# Side-chain swaps in a minibinder against cobalt-precorrin-2 C(20)-methyltransferase

The target is cobalt-precorrin-2 C(20)-methyltransferase from Salmonella typhimurium.

Target sequence: MNGKLYALSTGPGAPDLITVRAARILGSLDILYAPAGRKGGDSLALSIVRDYLGEQTEVRCCHFPMSADGAEKEAVWNEVAAALTAEVEAGKQVGFITLGDAMLFSTWIFLLQRIGCPEWLEIVPGVTSFAAIAARAKMPLAIERQSLAVISCTAPEAEIAQALQQHDSLVLMKVYGRFARIKALLAQAGLLECALMMSEATLPGEQCWRHLHEVNDDRPLPYFSTILVNKQWEYAE

Starting binder sequence: MTEAEKKAFKSIKQVHFHLSDEQIEDLMKEFIEYLAKKGKELDPDDKEQMYDAEDMFAMIAYGIYR

Computed backbone of the complex, before any changes:
Amino acid sequence: MNGKLYALSTGPGAPDLITVRAARILGSLDILYAPAGRKGGDSLALSIVRDYLGEQTEVRCCHFPMSADGAEKEAVWNEVAAALTAEVEAGKQVGFITLGDAMLFSTWIFLLQRIGCPEWLEIVPGVTSFAAIAARAKMPLAIERQSLAVISCTAPEAEIAQALQQHDSLVLMKVYGRFARIKALLAQAGLLECALMMSEATLPGEQCWRHLHEVNDDRPLPYFSTILVNKQWEYAE
Amino acid sequence: MTEAEKKAFKSIKQVHFHLSDEQIEDLMKEFIEYLAKKGKELDPDDKEQMYDAEDMFAMIAYGIYR
């Protein structure tokens, strides 16, 4: 009979922020698929889950190529989805890991499009980076009727500016090299004092700037850098 | 590595310090091939090109869609 496919979210970085369900399932897998470069190697996601894996679990690397050719990318996604399906049909317990939450800004979503909603698929949610950042910074995301937008800073500047006007709270992801531009947009919107930034949340290199004036426009930032904006939040004295 | 590659590597390592030197080198080779197919060369002073590299590296190594 069919095995199972698990899309497993590994959370924001700290190994103890993986869900109990994901940790339990990781211990029972026959095969774990993980994103990798052409030569394989450990990734941050794989390092998070390493101690939860059973000794007999086979780790397989999935390489999704850098390609301008949509047909080439589609072929790889189709091949990986078919490989996952074949292992499940052979009775295997199969996992696919992703950082944060599998249903948010992940390559897993391309595989989901091909696999669909079979009864043998389980998607295990995870703690998103911005959930962890809000908790670590002790600043809430939204309450009551407030709206929240989650935006990648890869978006056009005009779209980011419009979102800043339309929502009570915002998560601005992938800031890193775009910090000067984003800081300028916040200042133009009068929101600079409503914003904080966190890099490397839940990891040993975690840093938080509660006042963005503290951060020079040209400061090198790591990839995992995110700004939270909350227009309505004030701490009591 | 060429001078351009050394400069790009240093910049990318500051952003993606969780990746090993070997992983960054492997991904840079793939990125250079990608650029060549588009008729472009690696230019570490082109900010948009470096953003693309850094986002693609994250997609491949971490499974994060840009």

All structures here are computed, and every effect on binding is a prediction drawn from them rather than a measurement.

## Contacts near target Pro222 and Met66

The first variant changes binder phenylalanine 17 to proline, removing a loop ring that rests against target Glu200 and Pro222. Predicted affinity is about the same, and the starting design remains the parent sequence, on which each variant is built until one improves on it. Proline keeps the contact with Pro222 but not with Glu200, which suggests that the ring's extra reach adds little.

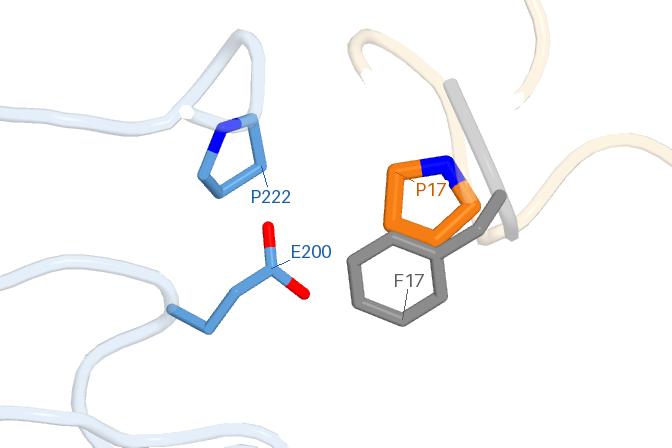
Binder phenylalanine 17 to proline, with the old side chain in gray, the new one in orange, and target Glu200 and Pro222 in blue. Dashes in these pictures mark polar contacts in a single prediction; the description keeps to bonds found in a majority of the models.

Binder Leu27, in helix 2, lies against target Met66. Swapping leucine 27 to isoleucine has no clear effect on predicted binding, so leucine stays. The isomer only grazes target Gly37 and Met66. Several other binder side chains surround Met66 and may make up for the looser fit.

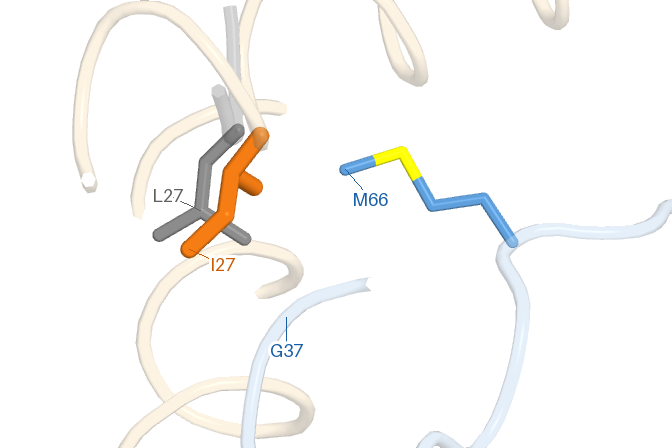
Binder leucine 27 to isoleucine, beside target Gly37 and Met66.

## Acidic residues facing target Arg38, Lys39 and Tyr176

Changing aspartate 26 to glutamate lengthens a helix 2 residue that hydrogen bonds to the backbone of target Arg38 and Lys39 and leans on Lys39. The swap is predicted to impair binding and is dropped. Glutamate touches both residues but bonds only to the Lys39 backbone, and binder Glu30 loses its hydrogen bond to target His63. With the charge unchanged, the likely problem is that an extra methylene displaces the carboxylate.

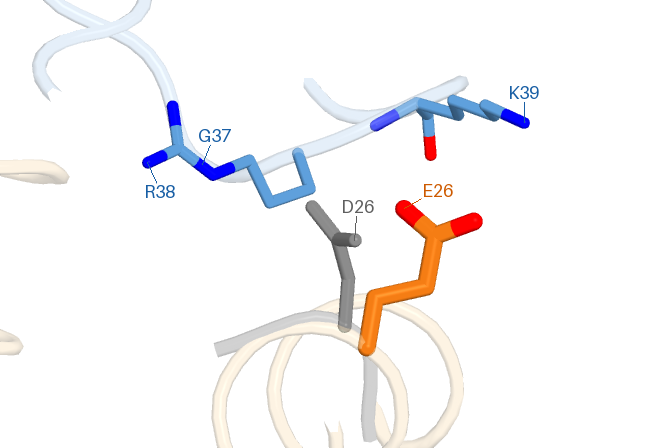
Binder aspartate 26 to glutamate, with target Gly37, Arg38 and Lys39.

In binder helix 3, glutamate 54 to glutamine neutralizes a side chain lying against target Tyr176. Predicted affinity holds roughly level, and the parent sequence is retained. Glutamine meets the same ring, so this contact probably depends more on shape than on charge.

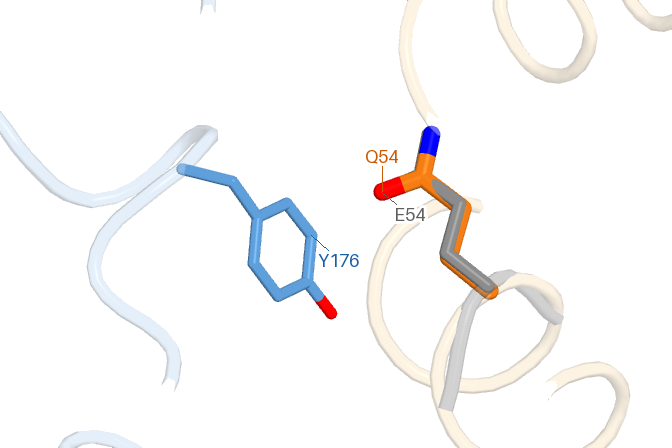
Binder glutamate 54 to glutamine, next to target Tyr176.

The equivalent swap in helix 2, glutamate 33 to glutamine, alters a residue that forms a salt bridge with target Arg38. Here predicted affinity falls, and glutamate stays. Gln33 finds no lasting partner on the target. The contrast with binder position 54 suggests that an acid's charge matters most where it pairs directly with a basic group.

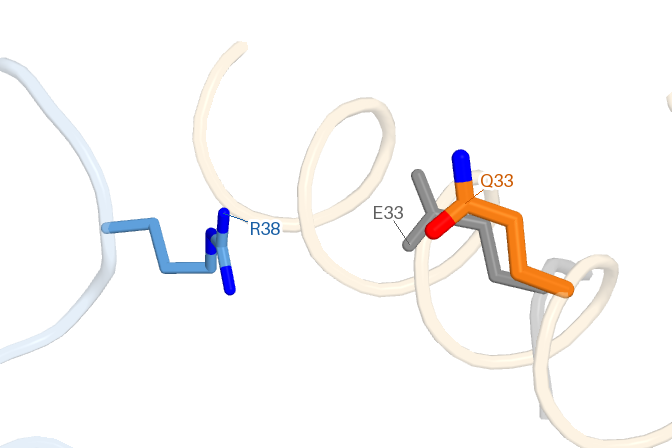
Binder glutamate 33 to glutamine, shown with target Arg38.

## Surfaces around target Thr107, Pro220 and Arg178

One variant combines lysine 29 to glutamate, methionine 50 to leucine, methionine 56 to glutamine and glycine 63 to glutamine. In the parent sequence, Lys29 sits near the like charge of target Lys39, Met50 has no stable target contact, Met56 touches target Met66, and Gly63 shares a backbone hydrogen bond with target Thr107. The combination is predicted to impair binding and is not kept.

Binder Glu29 forms a salt bridge with target Lys39, Leu50 stays off the target, and Gln56 still meets Met66. Binder Gln63 adds a hydrogen bond to Thr107 and presses against target Pro35, Phe96 and Thr98, while binder Ile60 loses its backbone bond to target Ala36. Bulk in place of glycine may shift the nearby chain, but no single swap can be blamed.

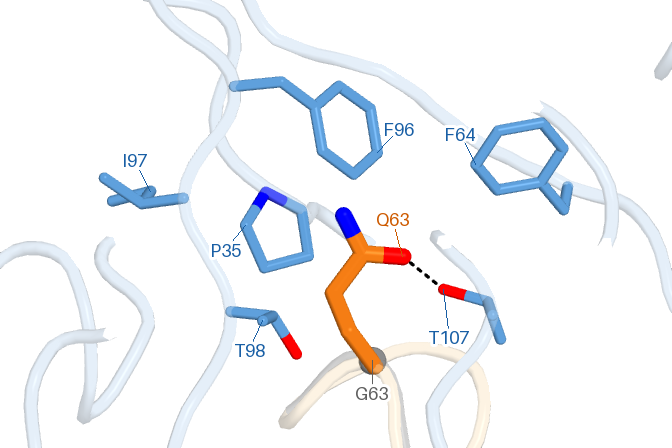
Binder glycine 63 to glutamine, among target residues including Pro35, Phe96, Thr98 and Thr107.

Binder Gln14, in helix 1, only brushes target Pro220, Leu221 and Pro222. With glutamine 14 to phenylalanine, predicted affinity falls, and the swap is discarded. The ring settles against Pro220 and Leu221, but binder Gln23 and Asp26 lose their hydrogen bonds to the target backbone. The local gain may come at the price of reseating helix 2.

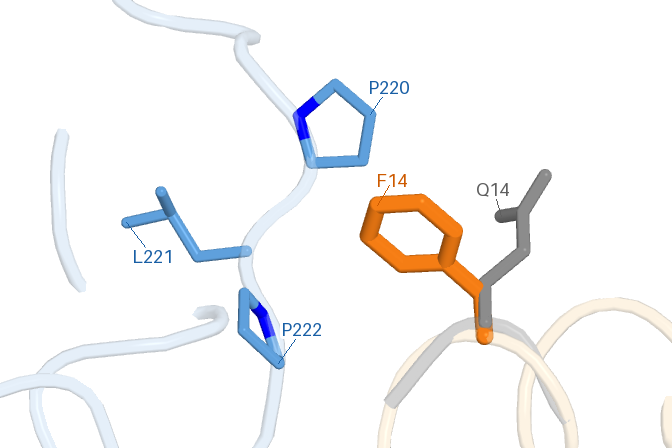
Binder glutamine 14 to phenylalanine, beside target Pro220, Leu221 and Pro222.

Swapping aspartate 55 to valine replaces a helix 3 acid that hydrogen bonds to target Tyr176 and forms a salt bridge with target Arg178. Predicted affinity falls sharply, so aspartate is retained. Valine makes only glancing contact with target Thr154, Tyr176 and Tyr223. A hydrocarbon side chain can supply neither polar interaction, which probably accounts for much of the loss.

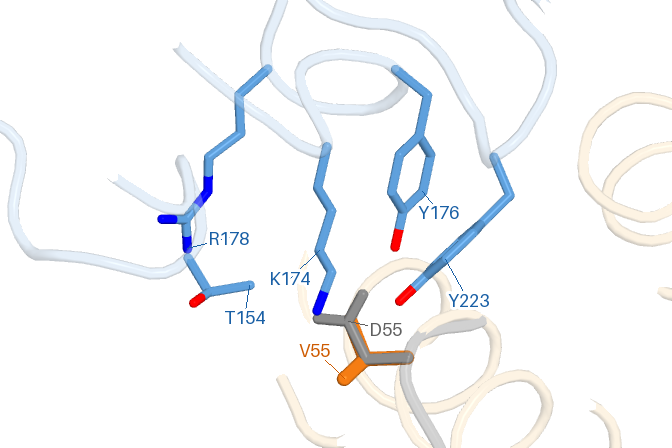
Binder aspartate 55 to valine, with target residues including Tyr176, Arg178 and Tyr223.

## Helix 2 and the target's basic loop

Lysine 29 to glutamate is now tested alone, reversing the binder charge that lies close to target Lys39. It is predicted to improve binding slightly, and this variant becomes the parent sequence. Glu29 only skims target Arg38 and forms no salt bridge in this model, so relief of repulsion is the likely benefit. The earlier loss in combination therefore probably came from the accompanying swaps.

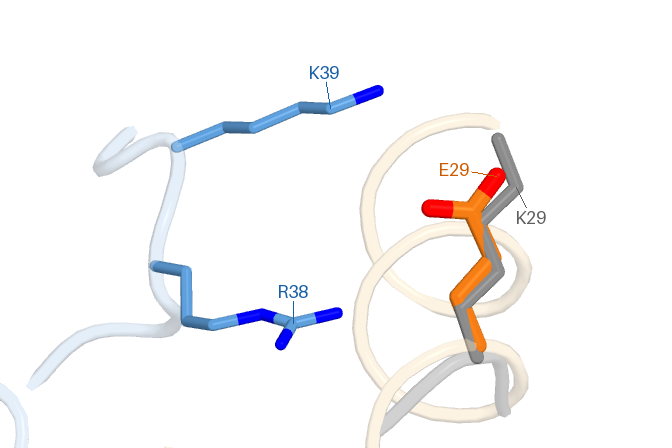
Binder lysine 29 to glutamate, near target Arg38 and Lys39.

In the new parent sequence, Asp26 has a salt bridge to target Arg38 as well as its bonds to the backbone of Arg38 and Lys39. Changing aspartate 26 to phenylalanine is predicted to impair binding severely and is rejected. The ring lies against target Lys39 and His63 without those polar links, and binder Glu33 also loses its salt bridge to Arg38. Together with the glutamate result, this suggests that the site suits a short acid.

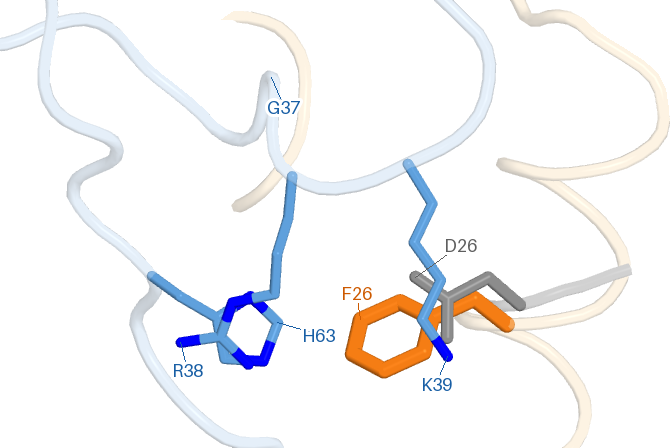
Binder aspartate 26 to phenylalanine, with target Gly37, Arg38, Lys39 and His63.

## Contacts around target Thr107, Tyr223 and Phe224

Another variant joins methionine 56 to isoleucine, methionine 59 to tryptophan, tyrosine 62 to methionine and glycine 63 to serine. Beforehand, binder Met56 touches target Met66, and Met59 grazes target Phe64 and Thr107. Binder Tyr62 nestles among target Leu44, Leu99 and Phe224, and Gly63 bonds to the Thr107 backbone. Predicted affinity falls steeply, and none of the swaps is kept.

The binder can no longer be placed reliably on the target, so new contacts cannot be described. Lost aromatic packing and crowding by larger residues are both plausible causes, but this variant cannot separate them.

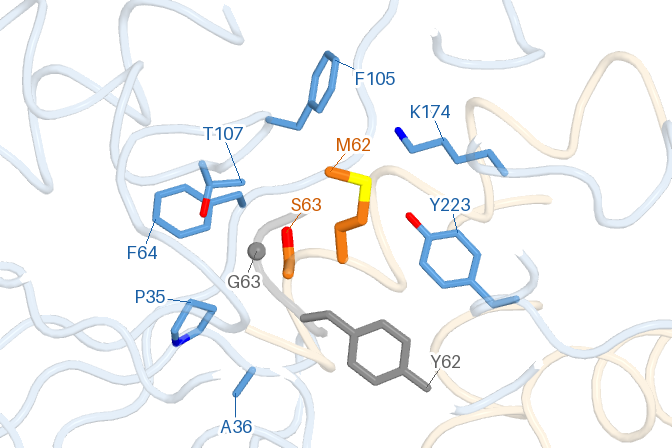
Binder tyrosine 62 to methionine and glycine 63 to serine, with target residues including Pro35, Phe105, Thr107 and Tyr223.

Binder Val15, in helix 1, sits against target Tyr176 and Tyr223 and shares a backbone hydrogen bond with Tyr223. Valine 15 to methionine is predicted to impair binding, leaving the parent sequence in place. Methionine keeps these contacts and adds target Pro222, although binder Asp26 loses its salt bridge to target Arg38. The local contacts do not explain the decline.

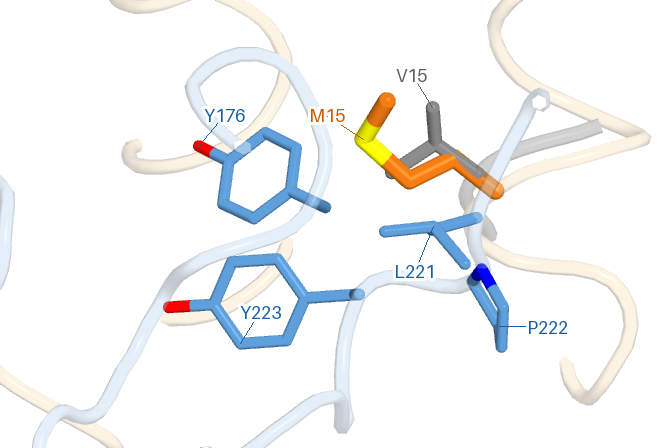
Binder valine 15 to methionine, beside target Tyr176, Pro222 and Tyr223.

The next variant carries glutamine 14 to aspartate, phenylalanine 17 to proline, glutamate 54 to leucine and alanine 61 to histidine. Of the old residues, Gln14 skims target Pro220 through Pro222, Phe17 meets target Glu200 and Pro222, Glu54 lies on target Tyr176, and Ala61 brushes target Pro35 and Ser43. Predicted affinity falls slightly, and the set is dropped.

Binder His61 touches target Gly37 and hydrogen bonds to its backbone. Asp14 remains peripheral, Pro17 keeps Pro222, and Leu54 keeps Tyr176. Elsewhere, binder Asp26 loses its bonds to the target backbone and Leu27 leaves target Met66, which may together offset the new bond.

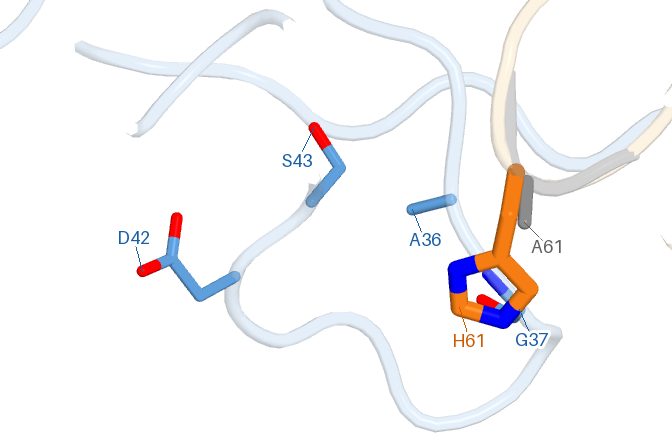
Binder alanine 61 to histidine, with target Ala36, Gly37, Asp42 and Ser43.

Methionine 59 to aspartate puts a charge in helix 3 where the binder only lightly touches target Phe64 and Thr107. Predicted affinity falls, so methionine stays. Asp59 gains a backbone hydrogen bond with Thr107, but binder Tyr62 parts from target Leu44, and binder Asp26 loses its salt bridge. In this parent sequence, those indirect losses may outweigh the gain.

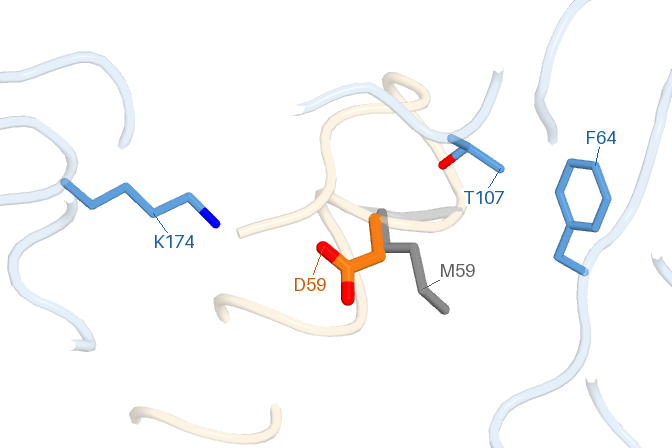
Binder methionine 59 to aspartate, near target Phe64, Thr107 and Lys174.

## Helix 3 and the binder's loops

A further variant combines glutamine 14 to glutamate, tyrosine 51 to leucine, phenylalanine 57 to isoleucine and arginine 66 to proline. Binder Tyr51 lies against target Gly177 and Arg178 and bonds to the Gly177 backbone, while Phe57 touches target Met66. Binder Gln14 grazes target Pro220 through Pro222, and Arg66 grazes target Phe105, Thr154, Ala155 and Lys174. The set is predicted to improve binding, and all four swaps enter the parent sequence.

Leu51 spreads across target Tyr176, Gly177 and Arg178, whereas binder Glu14, Ile57 and Pro66 make only faint contact. Binder Glu48 gains a salt bridge to target Arg181, though that bridge also appears in variants that do not improve. The leucine's fit or the binder's more negative charge may help, but neither is isolated here.

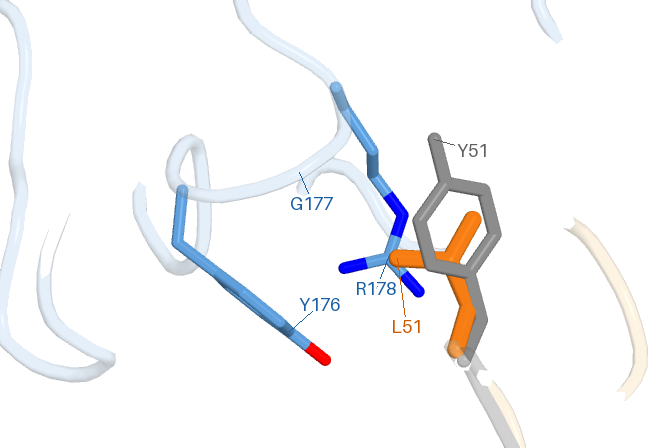
Binder tyrosine 51 to leucine, beside target Tyr176, Gly177 and Arg178.

In the binder's tail, Tyr65 shares a backbone hydrogen bond with target Phe105 and touches target Ser106 and Phe110. With tyrosine 65 to isoleucine, predicted affinity rises slightly, and the swap is carried forward. Isoleucine preserves those contacts, adds packing against target Phe105 and Thr107, and gains a backbone hydrogen bond with target Lys174. A compact, branched side chain appears to fit this patch more closely than the long phenol.

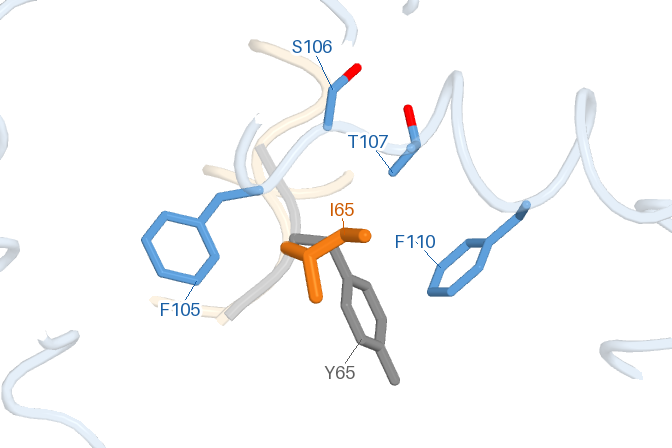
Binder tyrosine 65 to isoleucine, with target Phe105, Ser106, Thr107 and Phe110.

Phenylalanine 17 to asparagine puts a small polar group where the binder's ring meets target Glu200 and Pro222. Predicted binding is essentially unchanged, and phenylalanine is retained. Asparagine scarcely reaches either residue. As with proline, the result implies that this side chain contributes little.

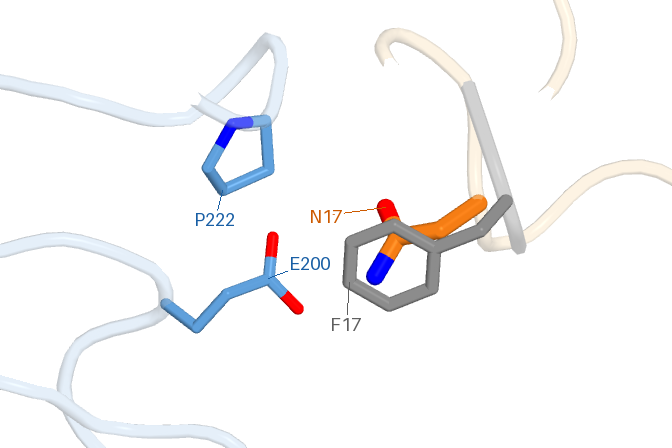
Binder phenylalanine 17 to asparagine, near target Glu200 and Pro222.

Binder Ile60 shares a backbone hydrogen bond with target Ala36 and rests against target Met66. Trimming isoleucine 60 to valine is predicted to improve binding slightly, and valine joins the parent sequence. Both contacts persist, and binder Leu27 regains its contact with Met66. The smaller side chain may let its neighbors settle around that methionine, although the evidence is thin.

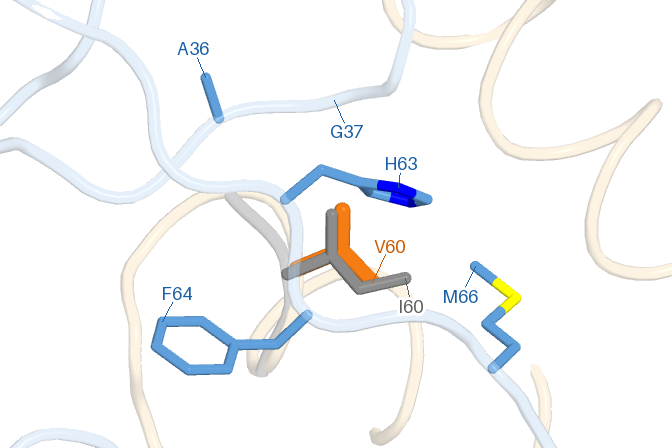
Binder isoleucine 60 to valine, with target residues including Ala36 and Met66.

Methionine 59 to aspartate is tested again in the updated parent sequence, where Met59 brushes target Phe64, Pro65 and Thr107. This time predicted affinity hardly moves, and the swap is not adopted. Asp59 only grazes target Thr107 and Lys174. Binder Asp55 gains a salt bridge to Lys174 while Ile65 loses much of its packing, changes that may cancel. The effect of this swap seems to depend on the surrounding sequence.

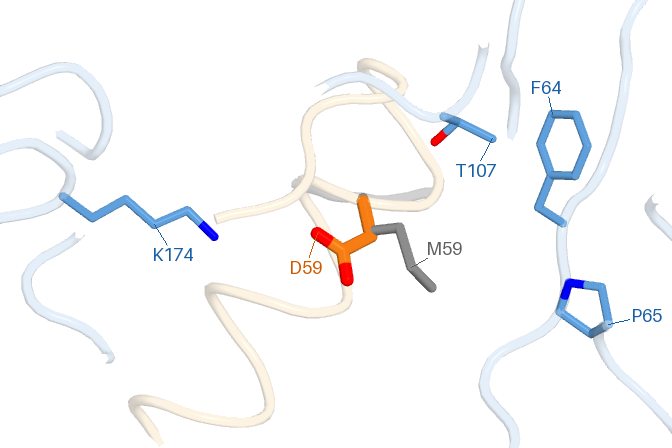
Binder methionine 59 to aspartate, with target Phe64, Pro65, Thr107 and Lys174.

## The whole interface

The best design carries lysine 29 to glutamate, glutamine 14 to glutamate, tyrosine 51 to leucine, phenylalanine 57 to isoleucine, arginine 66 to proline, tyrosine 65 to isoleucine and isoleucine 60 to valine. Its predicted affinity is far above that of the starting design, and its interface is modeled with confidence.

Best binder sequence: MTEAEKKAFKSIKEVHFHLSDEQIEDLMEEFIEYLAKKGKELDPDDKEQMLDAEDMIAMVAYGIIP

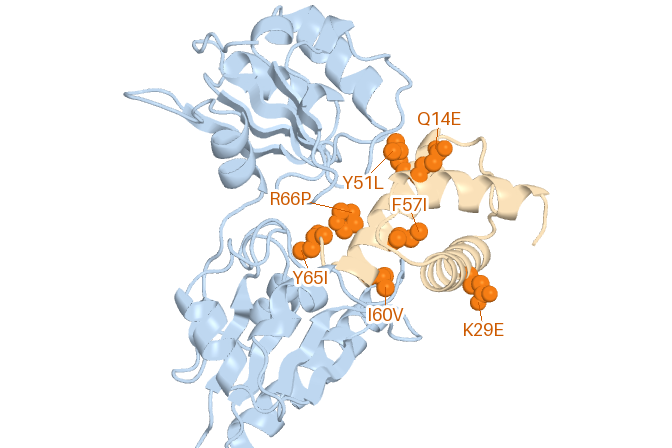
The whole final complex, with the target in pale blue, the binder in pale orange and the side chains that differ from the start as orange spheres.

The predictions favor acidic binder residues opposite the target's basic loops. Facing target Arg38 and Lys39, they prefer a short aspartate at position 26, a charged glutamate at 33, and glutamate over lysine at 29. Facing target Tyr176 and Arg178, they strongly prefer aspartate to valine at 55.

For packing, they favor compact aliphatic side chains: binder Val15 against target Tyr176 and Tyr223, Val60 against target Met66, and Ile65 against target Phe105 and Phe110. Each also makes a backbone hydrogen bond with the target. Binder Leu51, the aromatic Tyr62 and the small Gly63 belong to the favored interface too, though they are varied only alongside other swaps. Binder positions 17, 27 and 54 tolerate the single swaps tried.

The predictions argue against lengthening binder Asp26, removing the charge at 26, 33 or 55, and placing phenylalanine at 14 or methionine at 15. They tend to favor preserving the existing polar links over adding bulk, even when a larger side chain gains contacts of its own.